Q: The target is endoribonuclease L-PSP from Coriobacteriia, with this sequence: MKYSINAALAPEALGPYSQGTTAGRLVFAAGQVAVREDDPSRLVDGGITEQTERVIQIVSVLLAEAGCTLADVAQTTVYLADLDDLDAMNEVYGRHFVTPAPARSVVEVARLPLGALVEMDCVACR

The binder is a 117-residue nanobody that starts as: QVQLQESGGGLVQPGGSLRLSCAASGFTSNIVEMRWYRQAPGEEREFVAFIKIRKGKINYADSVKGRFTISRDNGKNTLYLQMNSLKPEDTAVYFCVARIRGLPSSWGQGTQVTVSS

Backbone model:
Amino acid sequence: MKYSINAALAPEALGPYSQGTTAGRLVFAAGQVAVREDDPSRLVDGGITEQTERVIQIVSVLLAEAGCTLADVAQTTVYLADLDDLDAMNEVYGRHFVTPAPARSVVEVARLPLGALVEMDCVACR
Amino acid sequence: QVQLQESGGGLVQPGGSLRLSCAASGFTSNIVEMRWYRQAPGEEREFVAFIKIRKGKINYADSVKGRFTISRDNGKNTLYLQMNSLKPEDTAVYFCVARIRGLPSSWGQGTQVTVSS
Repeated sequence: MKYSINAALAPEALGPYSQGTTAGRLVFAAGQVAVREDDPSRLVDGGITEQTERVIQIVSVLLAEAGCTLADVAQTTVYLADLDDLDAMNEVYGRHFVTPAPARSVVEVARLPLGALVEMDCVACR
Repeated sequence: QVQLQESGGGLVQPGGSLRLSCAASGFTSNIVEMRWYRQAPGEEREFVAFIKIRKGKINYADSVKGRFTISRDNGKNTLYLQMNSLKPEDTAVYFCVARIRGLPSSWGQGTQVTVSS
């Protein structure tokens, strides 16, 4: 059975998708950009460091709704507006995703929503 | 090994303008992003603006958007911050920062901007 995640403390899904879903033991978090808590139409101030921190915070909120933590994440996909941000993104990411780290893809994309520098989705296992 | 030197700070009346410069030297080819930060006494450093080197993306903190303009020269070794419509709240030490591929970021010494009413 597939169920939607509806976390009050995470950004509302503004479109034909869920914030996340569960299917048996698997938990899927929709891709997140670094929107402000007080105004989800805007990004947090700062660059890749600040945006990566905020994205991971949002993902943590979504996972908690399904009873998971970042330690339960099996796979991430990271979308960067500029691969020159890889090292700085990794510095933040490595503080949050400790050993054993999730499987990961990182790709450069032409654009992200709201002009974001980073977007991330993940799959966790509960 | 990138060295950064800021200049252009000073005293200005509210509503006035200043142009800050940051000259980068050393192994500048590995710079991937240049930023301006500011710090008022007793406060944490605050993001002001960045410019990405390869793709040219620019972004500003909300508090300065529409008033400040970040730019680089044709040689791409000098970063600028044009500050217009200055307010007393803009009083701070302004730092130039270079993020460098594979190395810790480099910081300038800072230049004082004072906006007195």

Which part of the target is the site?

A: It includes helical residues such as Glu50, Asp84, Asp85 and Ala88, and loop residues such as Arg36, Arg42, Asp45, Gly46, Gly47, Asp82 and Leu117. Numbering is sequential along each chain, with no antibody scheme. Every structure, and every gain or loss described, is a computational estimate rather than a measurement.

Q: What does Phe50Ala/Gly102Arg do to the starting nanobody?

A: It removes an aromatic ring from CDR2 and adds a positive charge to CDR3. The start cannot be placed reliably on the target, so the old contacts are unknown. The variant is a poorer predicted binder, and the start remains the running best. The variant's placement is also uncertain, leaving no structural explanation.

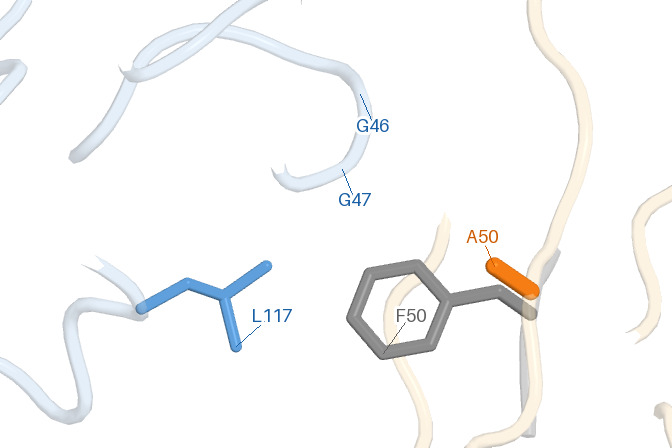
Binder mutation Phe50Ala, with the old side chain gray, the new one orange, and target Gly46, Gly47 and Leu117 blue. These views use one predicted model apiece and draw its polar contacts as dashes; a bond that most other predictions lack is treated as absent in the text.

Q: What about Val32Lys/Lys55Arg?

A: CDR1 gains a charge, and CDR2 swaps one basic residue for another, both at positions without known contacts. This too is a poorer predicted binder than the start, with no dependable pose to show why.

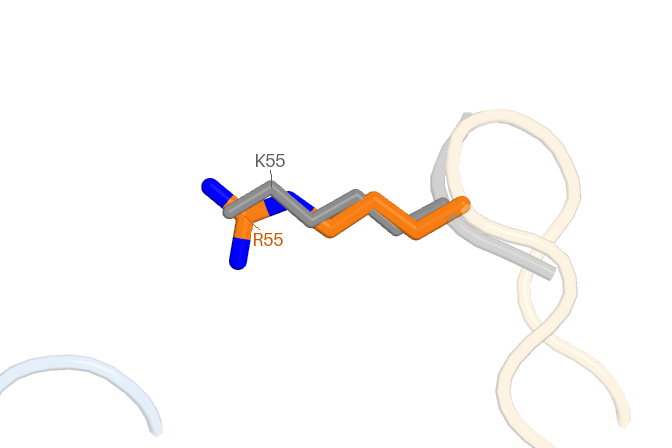
Lys55Arg, with the old binder laid onto the new pose and no target residue near enough to draw.

Q: And Arg54Ser/Gly102Ile?

A: A long, charged CDR2 residue becomes small and polar, while a flexible CDR3 glycine becomes branched and hydrophobic. Their original partners are unknown. The result is a poorer predicted binder, still without a settled position on the target.

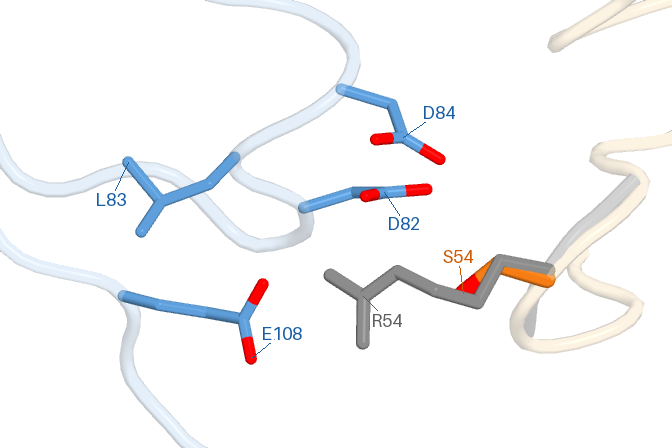
Arg54Ser, shown with target Asp82, Leu83, Asp84 and Glu108.

Q: How does Val32Ser/Phe50Ala fare?

A: Both mutations trim hydrophobic surface, in CDR1 and CDR2, where no contacts can yet be assigned. They give a poorer predicted binder whose pose is too uncertain to interpret. The start is kept.

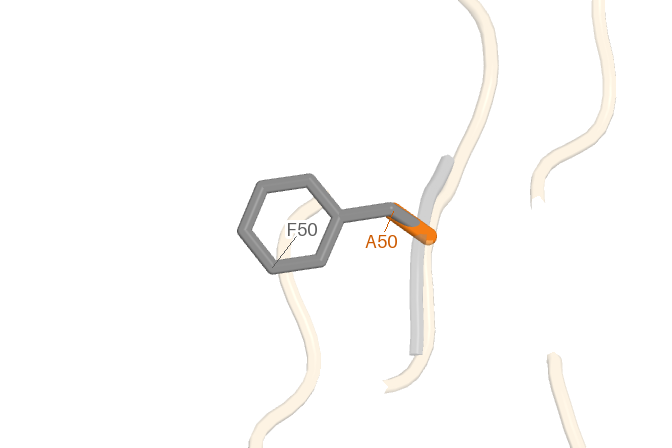
Phe50Ala, with the old binder laid onto the new pose and no target residue within drawing range.

Q: What happens with Lys52His/Leu103Ser?

A: A CDR2 lysine gives way to a compact ring and a CDR3 leucine to a small polar residue, again with no known earlier contacts. The variant is a better predicted binder and becomes the running best. A credible pose now emerges, in which binder His52 rests against target Asp82 and Leu117 and hydrogen-bonds to Asp85. Binder Ser103 has no steady contact. Histidine plausibly suits this spot by combining a flat packing face with a hydrogen bond donor, though the two mutations arrive together and either could contribute.

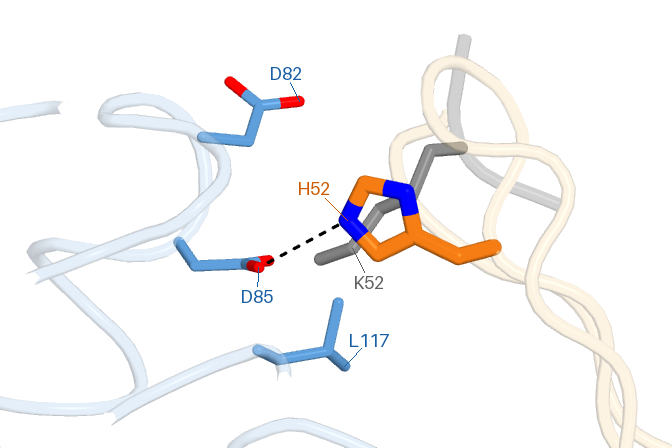
Lys52His, shown with target Asp82, Asp85 and Leu117.

Q: With those two carried forward, what does Val32Glu/Gly102Arg do?

A: Binder Val32 lies against target Asp84, and binder Gly102 just grazes target Asp87. Replacing them yields a far poorer predicted binder with no reliable pose. Glutamate may be repelled by the neighbouring aspartate, and arginine may not fit where glycine does, but the effects cannot be separated.

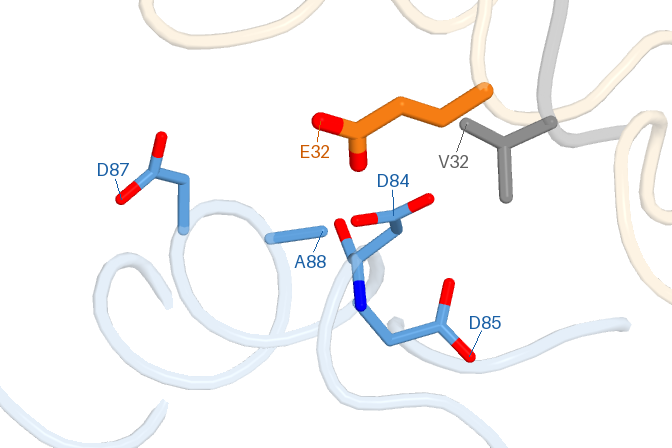
Val32Glu, shown with target Asp84, Asp85, Asp87 and Ala88.

Q: How about Ile53Val/Ile100Leu?

A: These are conservative hydrophobic swaps in CDR2 and CDR3, and neither isoleucine touches the target consistently. The pair makes a better predicted binder, so both join the running best. The new residues make no lasting target contact either, so contacts do not explain the gain. An effect on loop shape is possible.

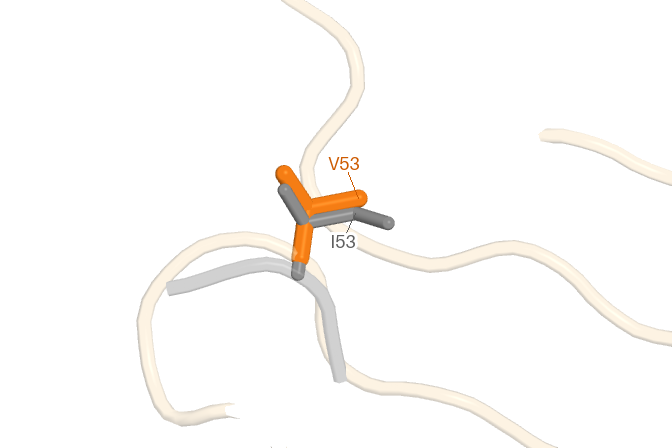
Ile53Val, with no target residue close enough to show.

Q: What comes of Arg54Thr/Arg99Ile?

A: Binder Arg54 leans on target Asp82 and forms salt bridges with it and Glu108. In CDR3, Arg99 pairs with target Asp85 and touches Ala88. Without these arginines, the nanobody is a much poorer predicted binder and has no clear placement. Removing two positive charges that face an acidic surface is a likely cause.

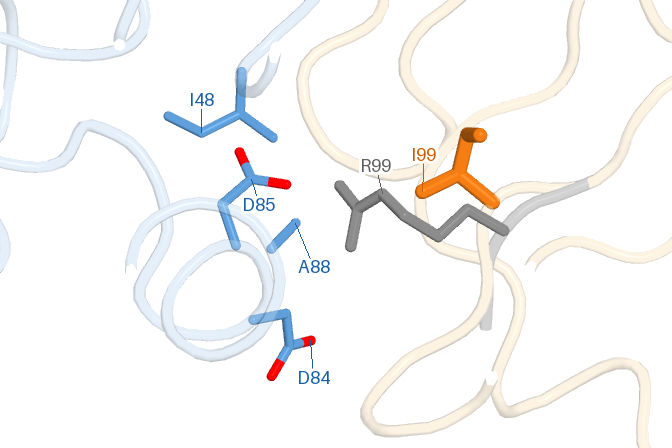
Arg99Ile, laid onto the earlier design's pose, with target Ile48, Asp84, Asp85 and Ala88.

Q: And His52Lys/Arg99Leu?

A: Both binder residues engage target Asp85, with the histidine also touching Asp82 and Leu117, and the arginine Ala88. This is a far poorer predicted binder, although it keeps a pose. Binder Lys52 forms salt bridges with target Asp82 and Asp85 but lacks the ring's packing, while binder Leu99 keeps only target Ala88.

Elsewhere, binder Arg35 trades its salt bridge with target Glu50 for a hydrogen bond to Thr49, and binder Tyr37 gains packing and a hydrogen bond with target Glu50. Binder Arg54 loses its packing against target Asp82 and its bridge to Glu108. The new interactions apparently cannot make up for those displaced.

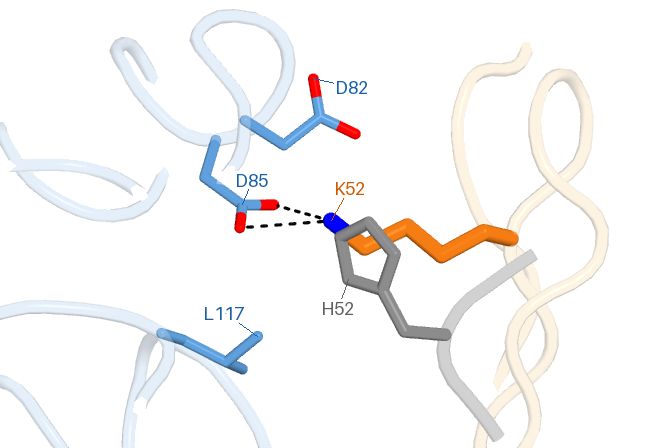
His52Lys, shown with target Asp82, Asp85 and Leu117.

Q: What does Glu33Phe/His52Arg do?

A: Glu33, in CDR1, sits near the like charge of target Asp85, the hydrogen bond partner of binder His52. The variant is a far poorer predicted binder and cannot be positioned with confidence. Any relief from charge repulsion may be outweighed by crowding from two larger side chains, or by losing the histidine's fit.

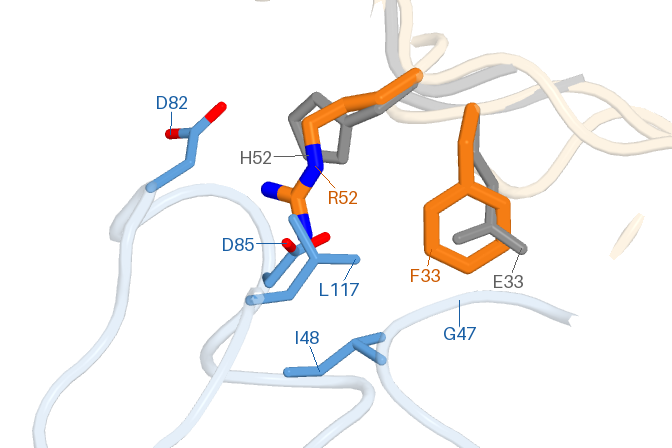
His52Arg and Glu33Phe, laid onto the earlier design's pose, with target Gly47, Ile48, Asp82, Asp85 and Leu117.

Q: How does Arg54Lys/Asn59Leu compare?

A: Binder Arg54 bridges target Asp82 and Glu108. Asn59, also in CDR2, lies along target Asp45 and Gly46 and hydrogen-bonds to the Gly46 backbone. A much poorer predicted binder results, with no trustworthy pose. Lysine preserves the charge, whereas leucine's side chain cannot make that hydrogen bond, which makes the asparagine's loss a plausible but unproven cause.

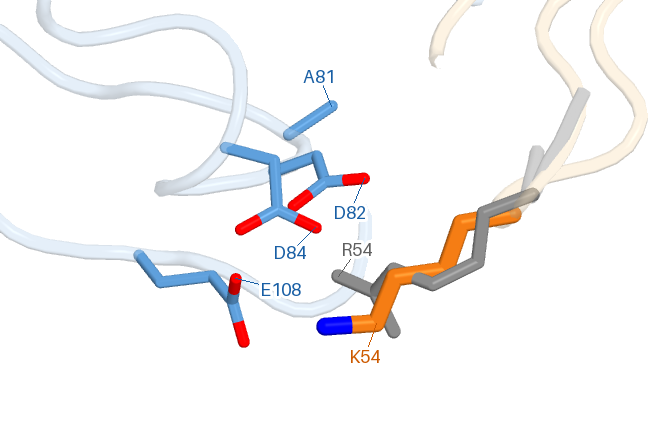
Arg54Lys, shown with target Ala81, Asp82, Asp84 and Glu108.

Q: What about His52Lys/Arg54Lys?

A: Both original CDR2 residues press against target Asp82, and the histidine also reaches Asp85 and Leu117. With two lysines, the design is a far poorer predicted binder, and its pose becomes uncertain. Positive charge is still plentiful, suggesting that side chain shape matters here too.

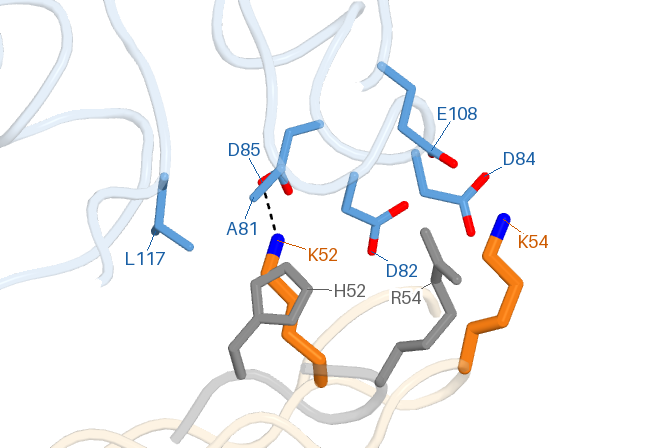
His52Lys and Arg54Lys, shown with target Ala81, Asp82, Asp84, Asp85, Glu108 and Leu117.

Q: And Arg54Lys/Arg99Leu?

A: Between them, these binder arginines form salt bridges to target Asp82, Glu108 and Asp85. Changing both again gives a much poorer predicted binder without a defined pose. Leucine cannot pair with Asp85, so the lost CDR3 charge is a reasonable suspect, though it is not tested alone.

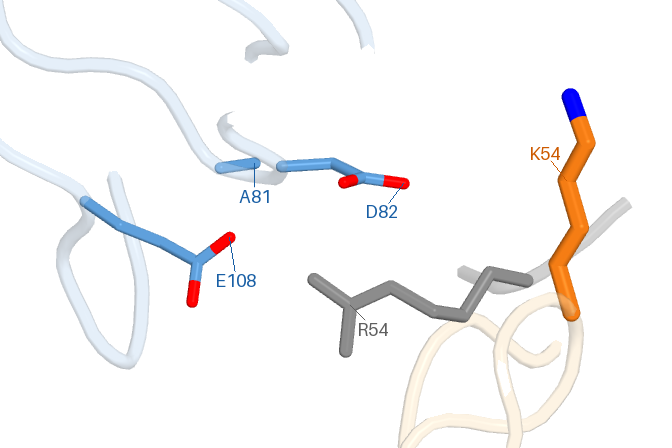
Arg54Lys, shown with target Ala81, Asp82 and Glu108.

Q: What happens with Phe50Asn/Arg99Gly?

A: Binder Phe50 covers target Gly46, Gly47 and Leu117, while binder Arg99 meets target Asp85 and Ala88. The variant is a far poorer predicted binder, and no new contacts can be trusted. Glycines leave the target's backbone open to a flat ring, and giving up that packing along with a salt bridge probably removes too much support.

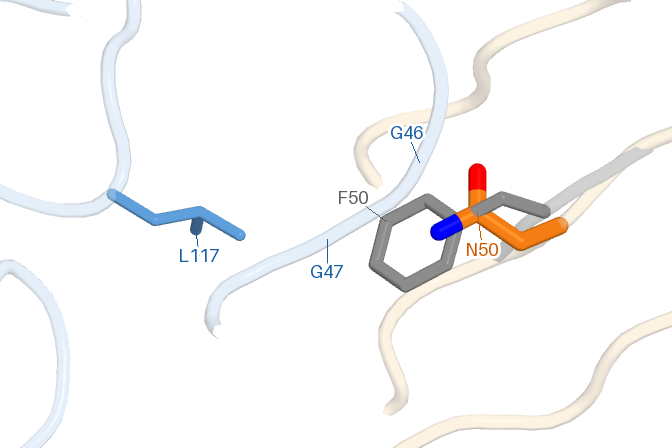
Phe50Asn, laid onto the earlier design's pose, with target Gly46, Gly47 and Leu117.

Q: How does Arg54Lys/Lys57Met fare?

A: Binder Arg54 pairs with target Asp82 and Glu108, and Lys57, further along CDR2, touches target Gly115. This variant is a better predicted binder and takes over as the running best. Binder Lys54 still rests on target Asp82, and its salt bridges now go to Asp82 and Asp84. Binder Met57 settles against target Leu117, which binder Phe50 no longer touches, and binder Lys55 loses its packing against target Asp82.

Methionine's flexible, nonpolar chain is a natural match for leucine, but neither mutation can take sole credit. Lysine is evidently acceptable at binder position 54, so the earlier losses with Arg54Lys probably owe more to the accompanying mutations.

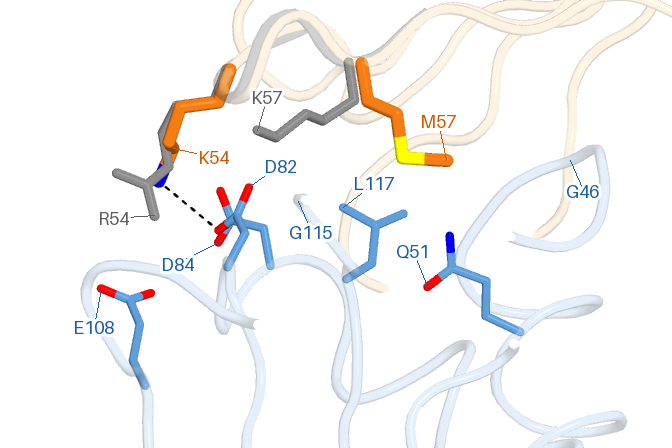
Arg54Lys and Lys57Met, shown with target Gly46, Gln51, Asp82, Asp84, Glu108, Gly115 and Leu117.

Q: On that background, what does Val32Ile/Phe50Gly do?

A: Binder Val32 touches target Asp84, and binder Phe50 still lies over target Gly46 and Gly47. The outcome is a far poorer predicted binder with no dependable placement. Deleting the ring seems more disruptive than adding one carbon to valine, although crowding at Asp84 cannot be excluded.

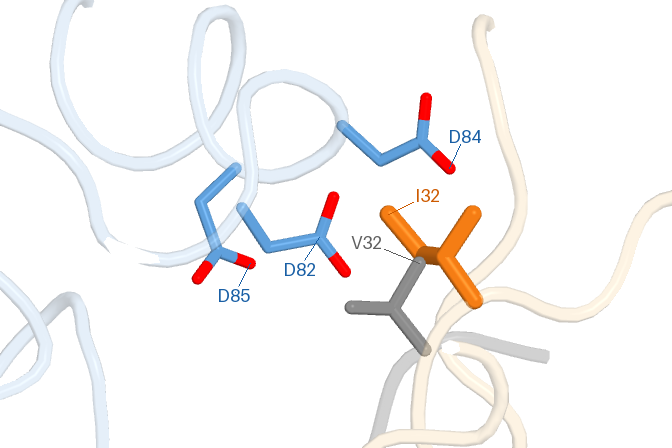
Val32Ile, shown with target Asp82, Asp84 and Asp85.

Q: What does His52Lys/Arg99Leu do in the current running best?

A: As before, binder His52 contacts target Asp82, Asp85 and Leu117, and binder Arg99 contacts target Asp85 and Ala88. Once more the pair produces a far poorer predicted binder. The pose shifts, leaving the lysine bridged to Asp85 and the leucine against Ala88.

Binder Arg35 again exchanges target Glu50 for Thr49, and binder Tyr37 picks up target Glu50. Binder Lys54 and Lys55 lose their packing against target Asp82 and Ala81, respectively. The repeat suggests that the histidine and arginine together help hold the wider interface in place.

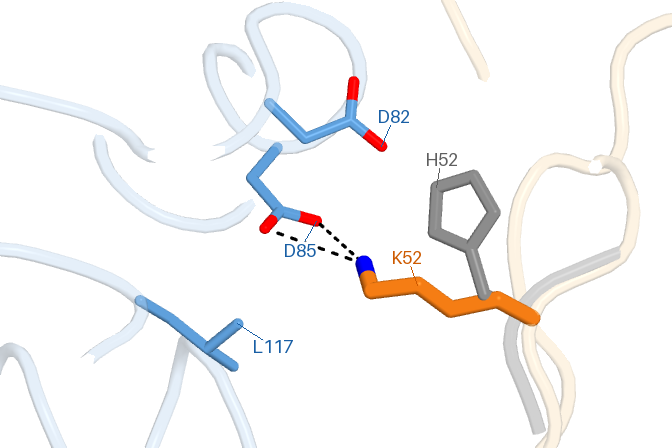
His52Lys, with the old binder laid onto the new pose, and target Asp82, Asp85 and Leu117.

Q: And Val32Asp/Lys54Tyr?

A: Binder Val32 sits against target Asp84, while binder Lys54 bridges target Asp82 and Asp84. This is a much poorer predicted binder, lacking a reliable pose. Adding a negative charge and removing a positive one beside the same aspartates probably spoils the electrostatic match.

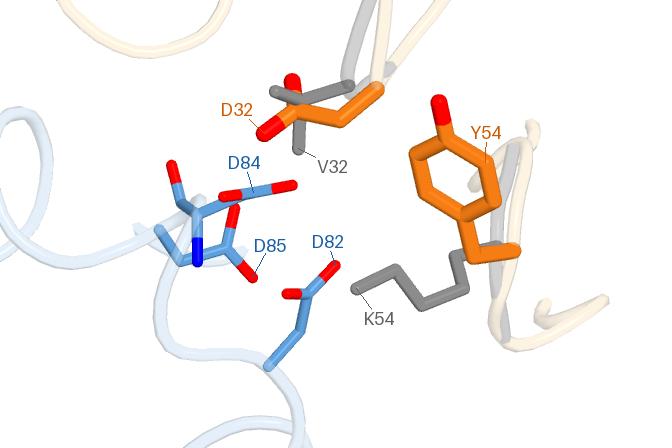
Lys54Tyr and Val32Asp, laid onto the earlier design's pose, with target Asp82, Asp84 and Asp85.

Q: Which design is best overall?

A: The one carrying Lys52His/Ile53Val/Arg54Lys/Lys57Met/Ile100Leu/Leu103Ser. It is a far better predicted binder than the start, with a confidently modelled interface. Its sequence is: QVQLQESGGGLVQPGGSLRLSCAASGFTSNIVEMRWYRQAPGEEREFVAFIHVKKGMINYADSVKGRFTISRDNGKNTLYLQMNSLKPEDTAVYFCVARLRGSPSSWGQGTQVTVSS

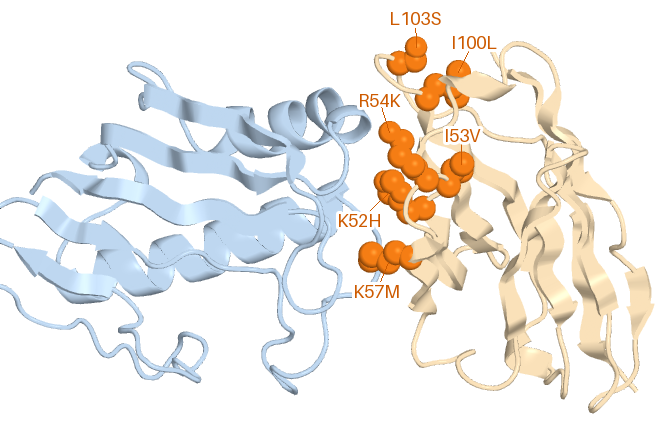
The whole final complex, with the target pale blue, the binder pale orange, and side chains that differ from the start as orange spheres.

Q: What does this target want from a binder?

A: The predictions favor positive side chains facing its acidic residues. Binder Lys54 pairs with target Asp82 and Asp84, and binder Arg35, Arg99 and Arg101 pair with target Glu50, Asp85 and Asp84, respectively. At the basic edge the charges reverse, with framework Asp62 meeting target Arg36 and Arg42.

They also favor particular shapes. Histidine at binder position 52 both packs and hydrogen-bonds. The binder's aromatic Phe47 and Phe50 cover the target loop from Asp45 to Gly47, and its polar Asn59 bonds to that backbone. Nonpolar binder Met57 meets target Leu117, and small, neutral binder Val32 sits by target Asp84.

They disfavor acids at binder position 32, uncharged residues at 54 or 99, small replacements for the ring at 50, lysine or arginine at 52, and leucine at 59. Because every variant changes two residues, each preference is an inference, but together they favor complementary charge that preserves close packing and hydrogen bonds.